# Recognition of a GNAT family acetyltransferase by a minibinder

The target was an acetyltransferase (GNAT) family protein from Jeotgalicoccus.

Target sequence: MEIRKYESTDEKGWVRCRVLSFLDTAYYDDVHREKERFENPSIELVAIEEDQVVGLIDIEYDTEDDKVCSEEGAGGMIWHLAVHPDFQGQGIGKALMENAVEEAIKLDLEFLEAWTRDAGNSAEWFEKNAYRKVDEYYHLYLSDEDMAHNVEPDDKALHPLYMFAEYTGSDIEQFDAIERKYKCMCYIRNL

Starting binder sequence: SRRREIILEIISKLRERHKDLFSKFPEEILKKIESILSRYSEIKSDFKLHNMYKIFKRENGDPKLAENFEELLRIVKINVYSQGILNQ

Modelled complex:
Amino acid sequence: MEIRKYESTDEKGWVRCRVLSFLDTAYYDDVHREKERFENPSIELVAIEEDQVVGLIDIEYDTEDDKVCSEEGAGGMIWHLAVHPDFQGQGIGKALMENAVEEAIKLDLEFLEAWTRDAGNSAEWFEKNAYRKVDEYYHLYLSDEDMAHNVEPDDKALHPLYMFAEYTGSDIEQFDAIERKYKCMCYIRNL
Amino acid sequence: SRRREIILEIISKLRERHKDLFSKFPEEILKKIESILSRYSEIKSDFKLHNMYKIFKRENGDPKLAENFEELLRIVKINVYSQGILNQ
């Protein structure tokens, strides 16, 4: 297993690795058909096993002029962290993280920031890797029935079929009947 | 970047169409808003709306302005998304 910088020839493998890694998670429909390009400088690493992308991490980081992280200071935002499902349980995610941390320290970044949905063992993994939770809110998937009293399009020919929304209010219990909802959590690791 | 220039042009047009909303912000705050909003379409993440809201709230400190900014983000999102489709 080799960890190295992402190269443009990795794009197909990168997309496959990410989509497969999310298939059995809360992100199963969060599909990126191409590798994202960042406006800020970035740390972009891949894990390679037998010429296959088996892991990936993308960090876009703050500059003096452009802030990416929601927390104060000079940080790096982890936008993507994924391990190919057939290669999980081999320490690839931790190896990607520690290599990215080394790069972030060389760049004098003060912290790393990540947002994740509370599903499976994500919270435990972050906490075991020196992250602490600093914020939360909710993502909701609303059916047409759920929207009947909350959404009315100006164009009557539009018939909403579902809505993806964030909820930042204080009364999440009003949505107890919503089947697909997630707590979203912000994690910080000081460097 | 060219993408940031396009977003700033969209914001300028929205300012004309939504004068009531923009008038809720002091002028020095509007410059900060333009800087923050120009980055809205850079990242395809479900967390970006909340992240931009937190950045604005921290930098400006006024809860009323933060609420008004959240409404502005929704309007900008629709217009930037449409422009991004046309540029692909």

All structures and binding effects described here were predicted by computation, and none was measured in a laboratory.

## Binder helices 3 and 4

Round 1 placed F47M/K54S in helix 4 of the starting design, the first incumbent, which had no reliable pose from which to read contacts. The pair seemed unfavorable to predicted binding. The variant's pose was also uncertain, and the loss of a ring could not be separated from the loss of a charge.

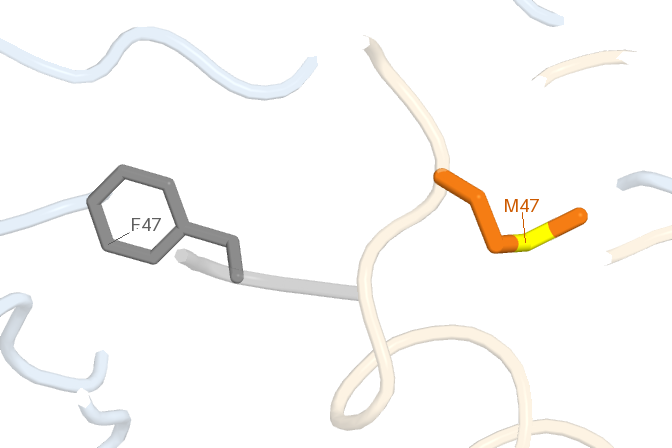
F47M, with the old binder overlaid on the new pose, the old side chain gray and the new orange; target residues, blue elsewhere, are too distant to appear. In every panel, a dashed line is a polar contact in that particular model; the text goes by what most predictions agree on, which may be fewer bonds.

Round 2 tried I43W/H50W, two helix 4 positions with unknown partners. The predicted effect on binding was unfavorable. No dependable pose emerged, though two bulky indoles may have been hard to accommodate.

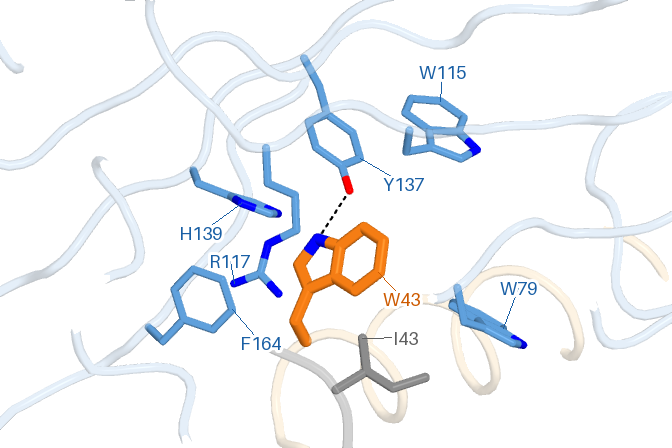
I43W in overlay, near target W79, W115, Y137 and F164.

Round 3 made the conservative edit R39K in helix 3, where the arginine's contacts were undefined. It appeared roughly neutral for modelled binding, and the incumbent stayed. The pose remained unresolved, but keeping the positive charge plausibly made the exchange mild.

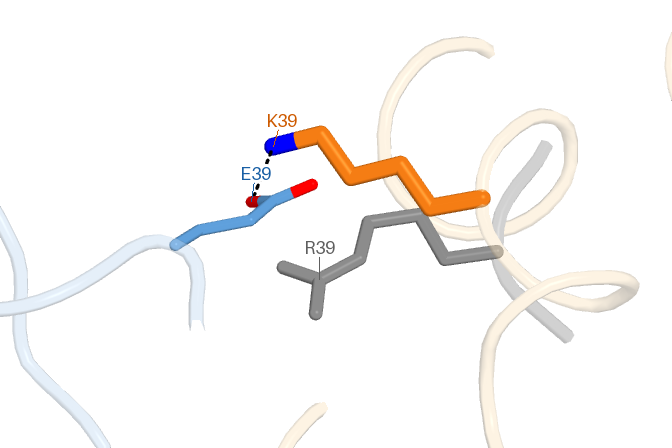
R39K in overlay, beside target E39.

Round 4 revisited the first two positions with F47M/K54R. This variant was predicted to bind worse, again without a settled pose. Retaining a positive charge at position 54 was therefore not enough to make the pair acceptable.

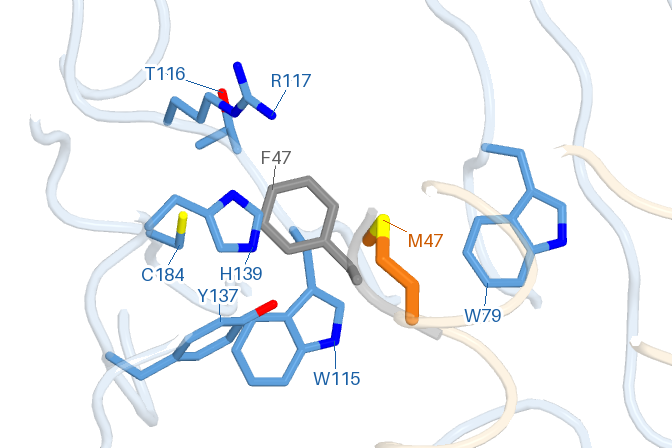
F47M among target W79, W115, Y137 and H139.

Round 5 enlarged one ring and replaced another with an acid, through F47W/H50D. With these edits, the binder was expected to bind less tightly. No trustworthy contacts were available to explain why.

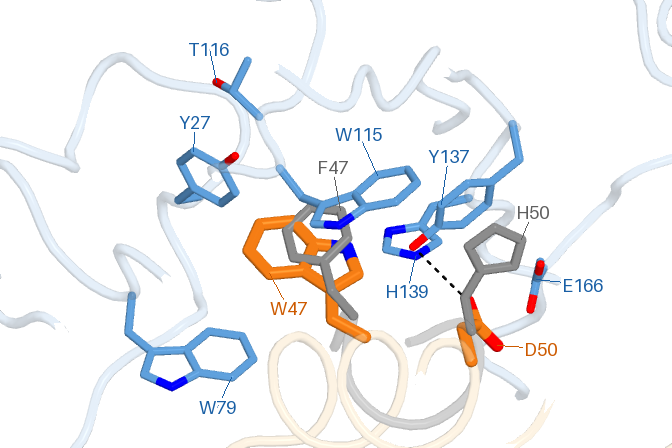
F47W/H50D near target W79, W115, Y137 and E166.

Round 6 put charges at two hydrophobic helix 4 positions with I43D/L49R. The pair seemed inconsequential for predicted binding and was not kept. With neither pose defined, this said little about whether those positions faced the target.

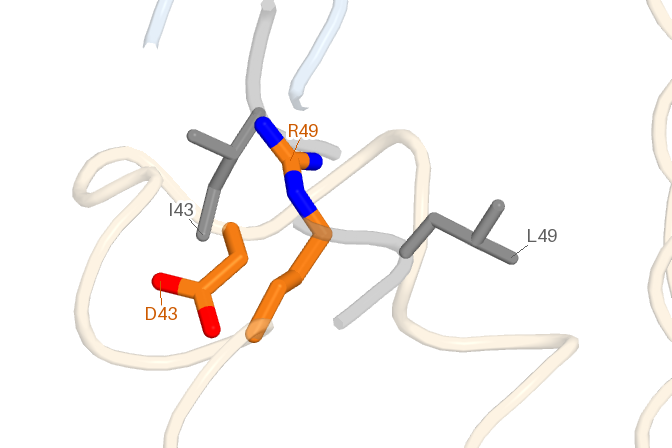
I43D/L49R in overlay, with no target residue near enough to draw.

Round 7 exchanged two arginines for aromatics through R39W/R58Y. The computed verdict on binding was unfavorable. The pose stayed uncertain, but losing two positive charges may have reduced attraction to this acidic target.

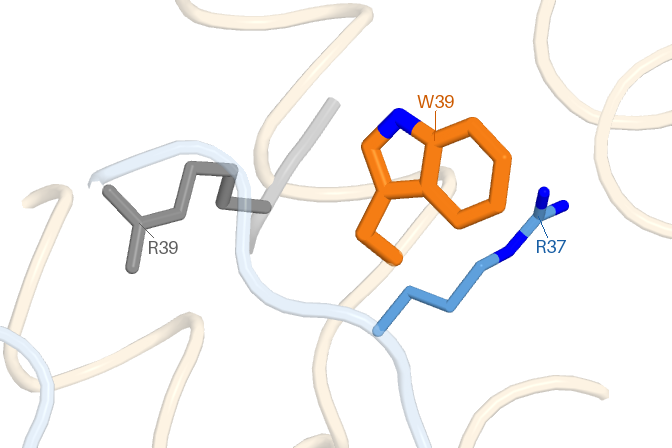
R39W in overlay, beside target R37.

Round 8, R39Y/I43K, removed a positive charge from helix 3 and added one to helix 4. Predicted binding looked about the same, so the incumbent stood. The unchanged net charge offered a possible reason, though no firm pose supported it.

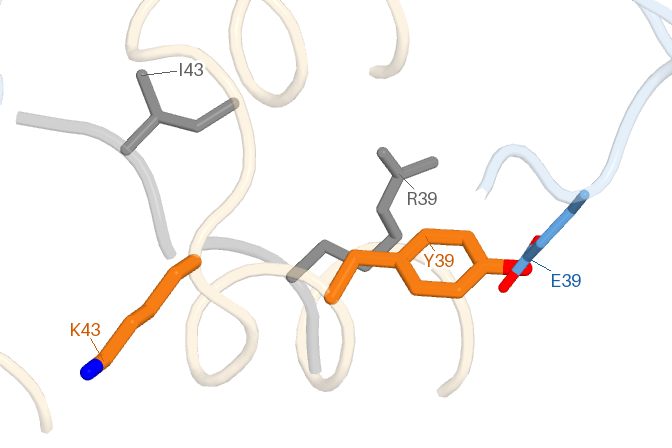
R39Y/I43K in overlay, near target E39.

## Helix 1 and the body of helix 4

Round 9 tested R4A in helix 1, at an arginine with no assignable partner. The variant was predicted to bind worse. It gave no usable contacts, so the cost could have reflected either lost charge or an effect on the binder's own fold.

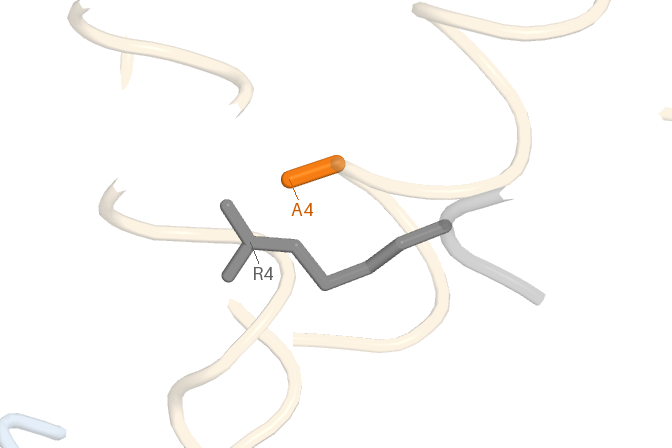
R4A in overlay, with no target residue within drawing range.

Round 10 lengthened an amide and replaced a lysine in helix 4, through N51Q/K54T. With this pair, weaker binding was expected. The pose was again unclear; every edit at K54 had accompanied a loss, but none had been made alone.

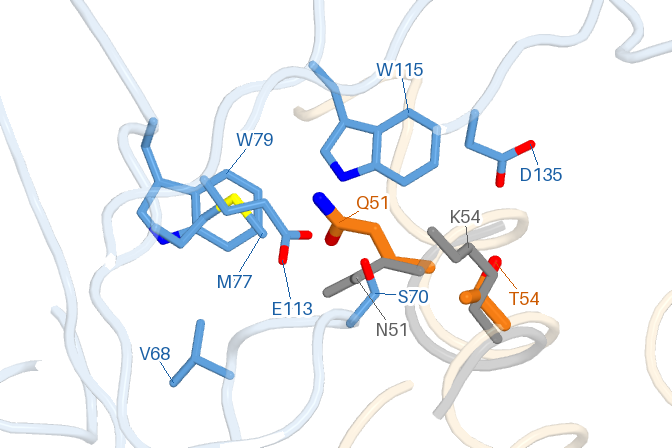
N51Q/K54T among target V68, S70, E113, W115 and D135.

Round 11 applied R39Y/F47D, still to the starting design. The combination seemed unfavorable to modelled binding and yielded no reliable contacts. Because R39Y had been tolerated in round 8, albeit with another partner, suspicion fell on replacing the phenyl ring with an acid.

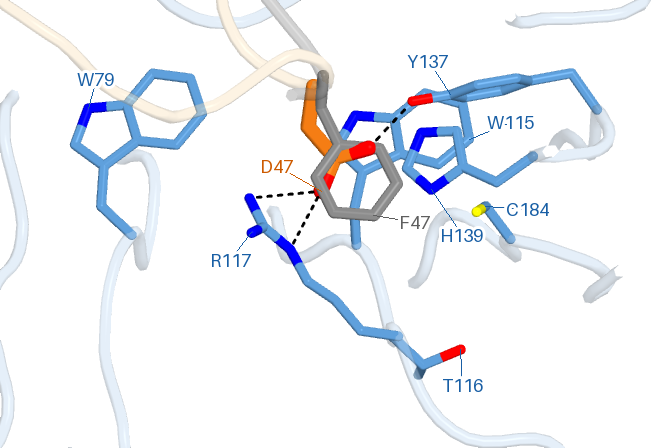
F47D among target W79, W115, Y137 and H139.

## Around the junction of helices 3 and 4

Round 12 introduced E42Q/K44M at the start of helix 4, where neither charged residue had known contacts. The predicted effect on binding was favorable, and the variant became the incumbent. A credible pose now appeared, with binder M44 resting against target E36 and binder Q42 grazing target H32. Uncharged side chains may have been easier to bury there, although neither edit could be credited alone.

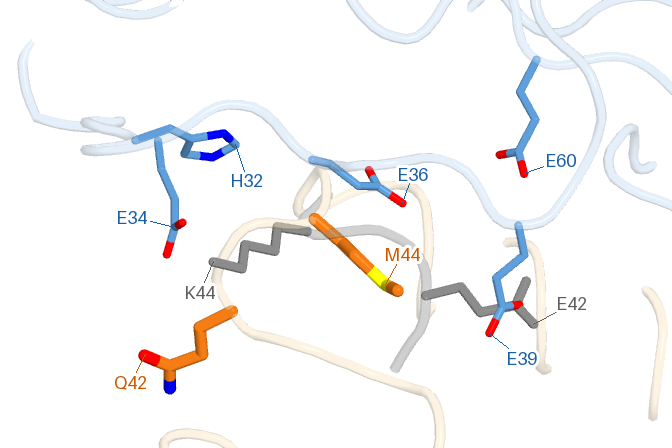
E42Q/K44M near target H32, E34, E36, E39 and E60.

Round 13 tried R39E/F47L. In the new incumbent, R39 formed a salt bridge with target E39, while F47 nestled among target W115, T116, Y137, H139 and C184. The pair appeared to hurt predicted binding and was dropped.

In a shifted pose, the new glutamate only brushed target E36 and R37, and L47 touched target W79, W115 and Y137. Binder S35 and Y40 gained contacts while I43 lost some. Charge reversal near target acids and poorer filling of the aromatic pocket were both plausible costs.

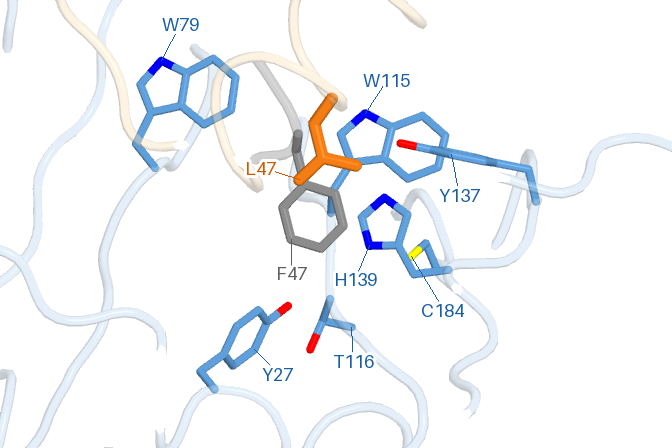
F47L among target W79, W115, Y137, H139 and C184.

## Helix 5 and the flanks of helix 4

Round 14 made E70K/Y81F in helix 5, where neither residue had steadily touched the target. This variant was predicted to bind far better and became the incumbent.

Binder F81 lay against target F164, and K70 just reached target T168. The pose shifted, so that target E39 lost its salt bridge to binder R39 but gained one to K32, along with a hydrogen bond to S35. Binder I43 lost contacts with target H32 and E34. Removing the tyrosine hydroxyl probably eased ring packing, and the charge reversal may have suited the acidic target, but the two effects were not separated.

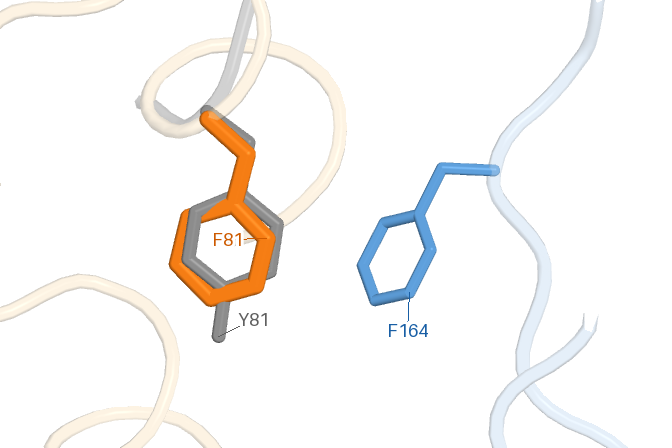
Y81F in overlay, beside target F164.

Round 15 tested S41V/R58L. Binder S41, in the loop before helix 4, lay against target H32, while R58 formed a salt bridge with target E72 and a hydrogen bond to the backbone of target S70. With these edits, the binder was expected to bind far less tightly, and the incumbent stayed.

V41 had no steady partner, and L58 merely leaned on target K67 and E72. The pose moved, adding a salt bridge from binder K54 to target E71 but parting K32 and S35 from target E39. Leucine's inability to replace arginine's polar bonds was one likely cause, though valine may have contributed.

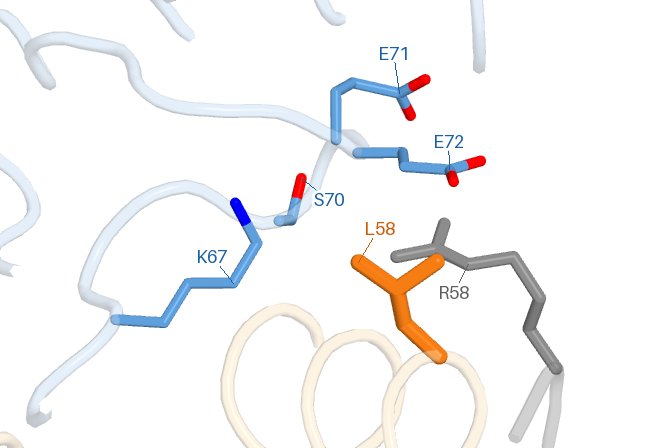
R58L near target K67, S70, E71 and E72.

Round 16 reversed a helix 4 charge with E59K, at a glutamate lacking any steady target contact. The edit seemed favorable to predicted binding and was carried forward.

K59 had no steady partner either. Elsewhere, binder R17 gained a salt bridge to target D154, and Y40 gained a hydrogen bond to target E39 while losing one to target E60. Binder K32 and S41 lost some packing. Direct contact at position 59 did not explain the gain; longer-range attraction to the acidic surface was a reasonable inference.

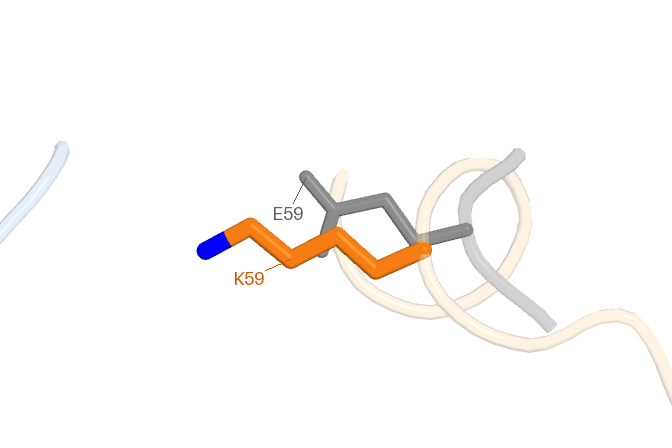
E59K, with no target residue close enough to show.

Round 17 tried D46P/K77A. Binder D46 hydrogen-bonded to target Y137 and H139 and lay against F164 and the like-charged E166, with which binder K77 formed a salt bridge. The computed effect on binding was strongly unfavorable, and the edits were not kept.

P46 retained only the contact with target F164, and A77 had no steady partner. As the pose shifted, binder F47 and I55 gained packing, but Y40 lost its hold on target E36 and E39. The missing polar bonds, perhaps with backbone strain from proline, probably outweighed any relief of charge repulsion.

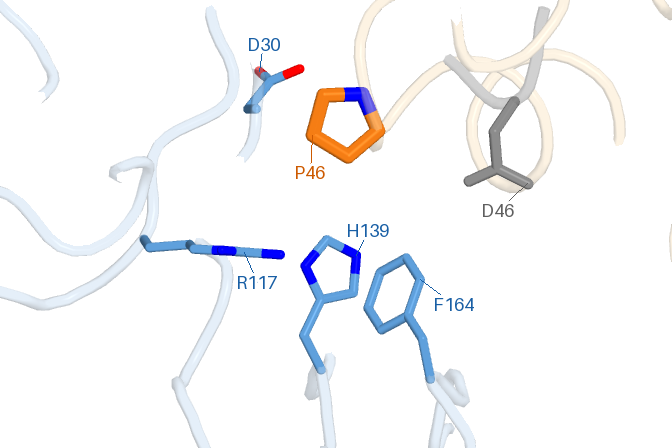
D46P in overlay, near target D30, R117, H139 and F164.

## The assembled interface

The best design was the incumbent from round 16, carrying E42Q/K44M/E59K/E70K/Y81F. It had a confidently modelled interface and was predicted to bind far better than the start.

Final binder sequence: SRRREIILEIISKLRERHKDLFSKFPEEILKKIESILSRYSQIMSDFKLHNMYKIFKRKNGDPKLAENFKELLRIVKINVFSQGILNQ

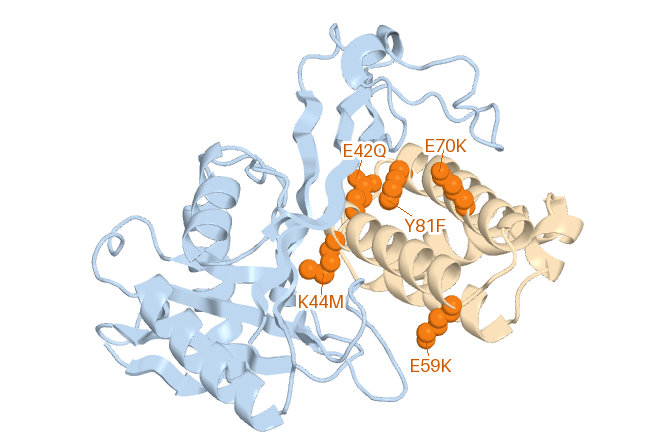
The final complex, with the target pale blue, the binder pale orange and the side chains that differ from the start as orange spheres.

The predictions favored an interface centered on binder helix 4. Phenylalanine at 47 occupied the pocket of target W79, W115, Y137, H139 and C184. Methionine at 44 lay against target E36 and W79, and glutamine at 42 against F164. From helix 5, phenylalanine at 81 also met target F164, while I78 touched target M163.

Around this core, the models favored matched polar side chains. Binder D46 bonded to target Y137 and H139, H50 to target D135, and N51 to target E113, W115 and the V68 backbone. Binder S35 and Y40 held target E39. The basic binder residues R17, K48, K54, R58 and K77 paired with target D154, E60, D135, E72 and E166, respectively. Lysine was preferred to glutamate at 59 even without steady contact.

The predictions argued against removing R4 and, on the evidence of paired edits only, against replacing F47, disturbing H50, N51 or K54, or making S41, D46, R58 or K77 nonpolar. Overall, they favored phenyl rings on the target's aromatic patches, intact hydrogen bonds beside them, and positive charge toward the surrounding acids.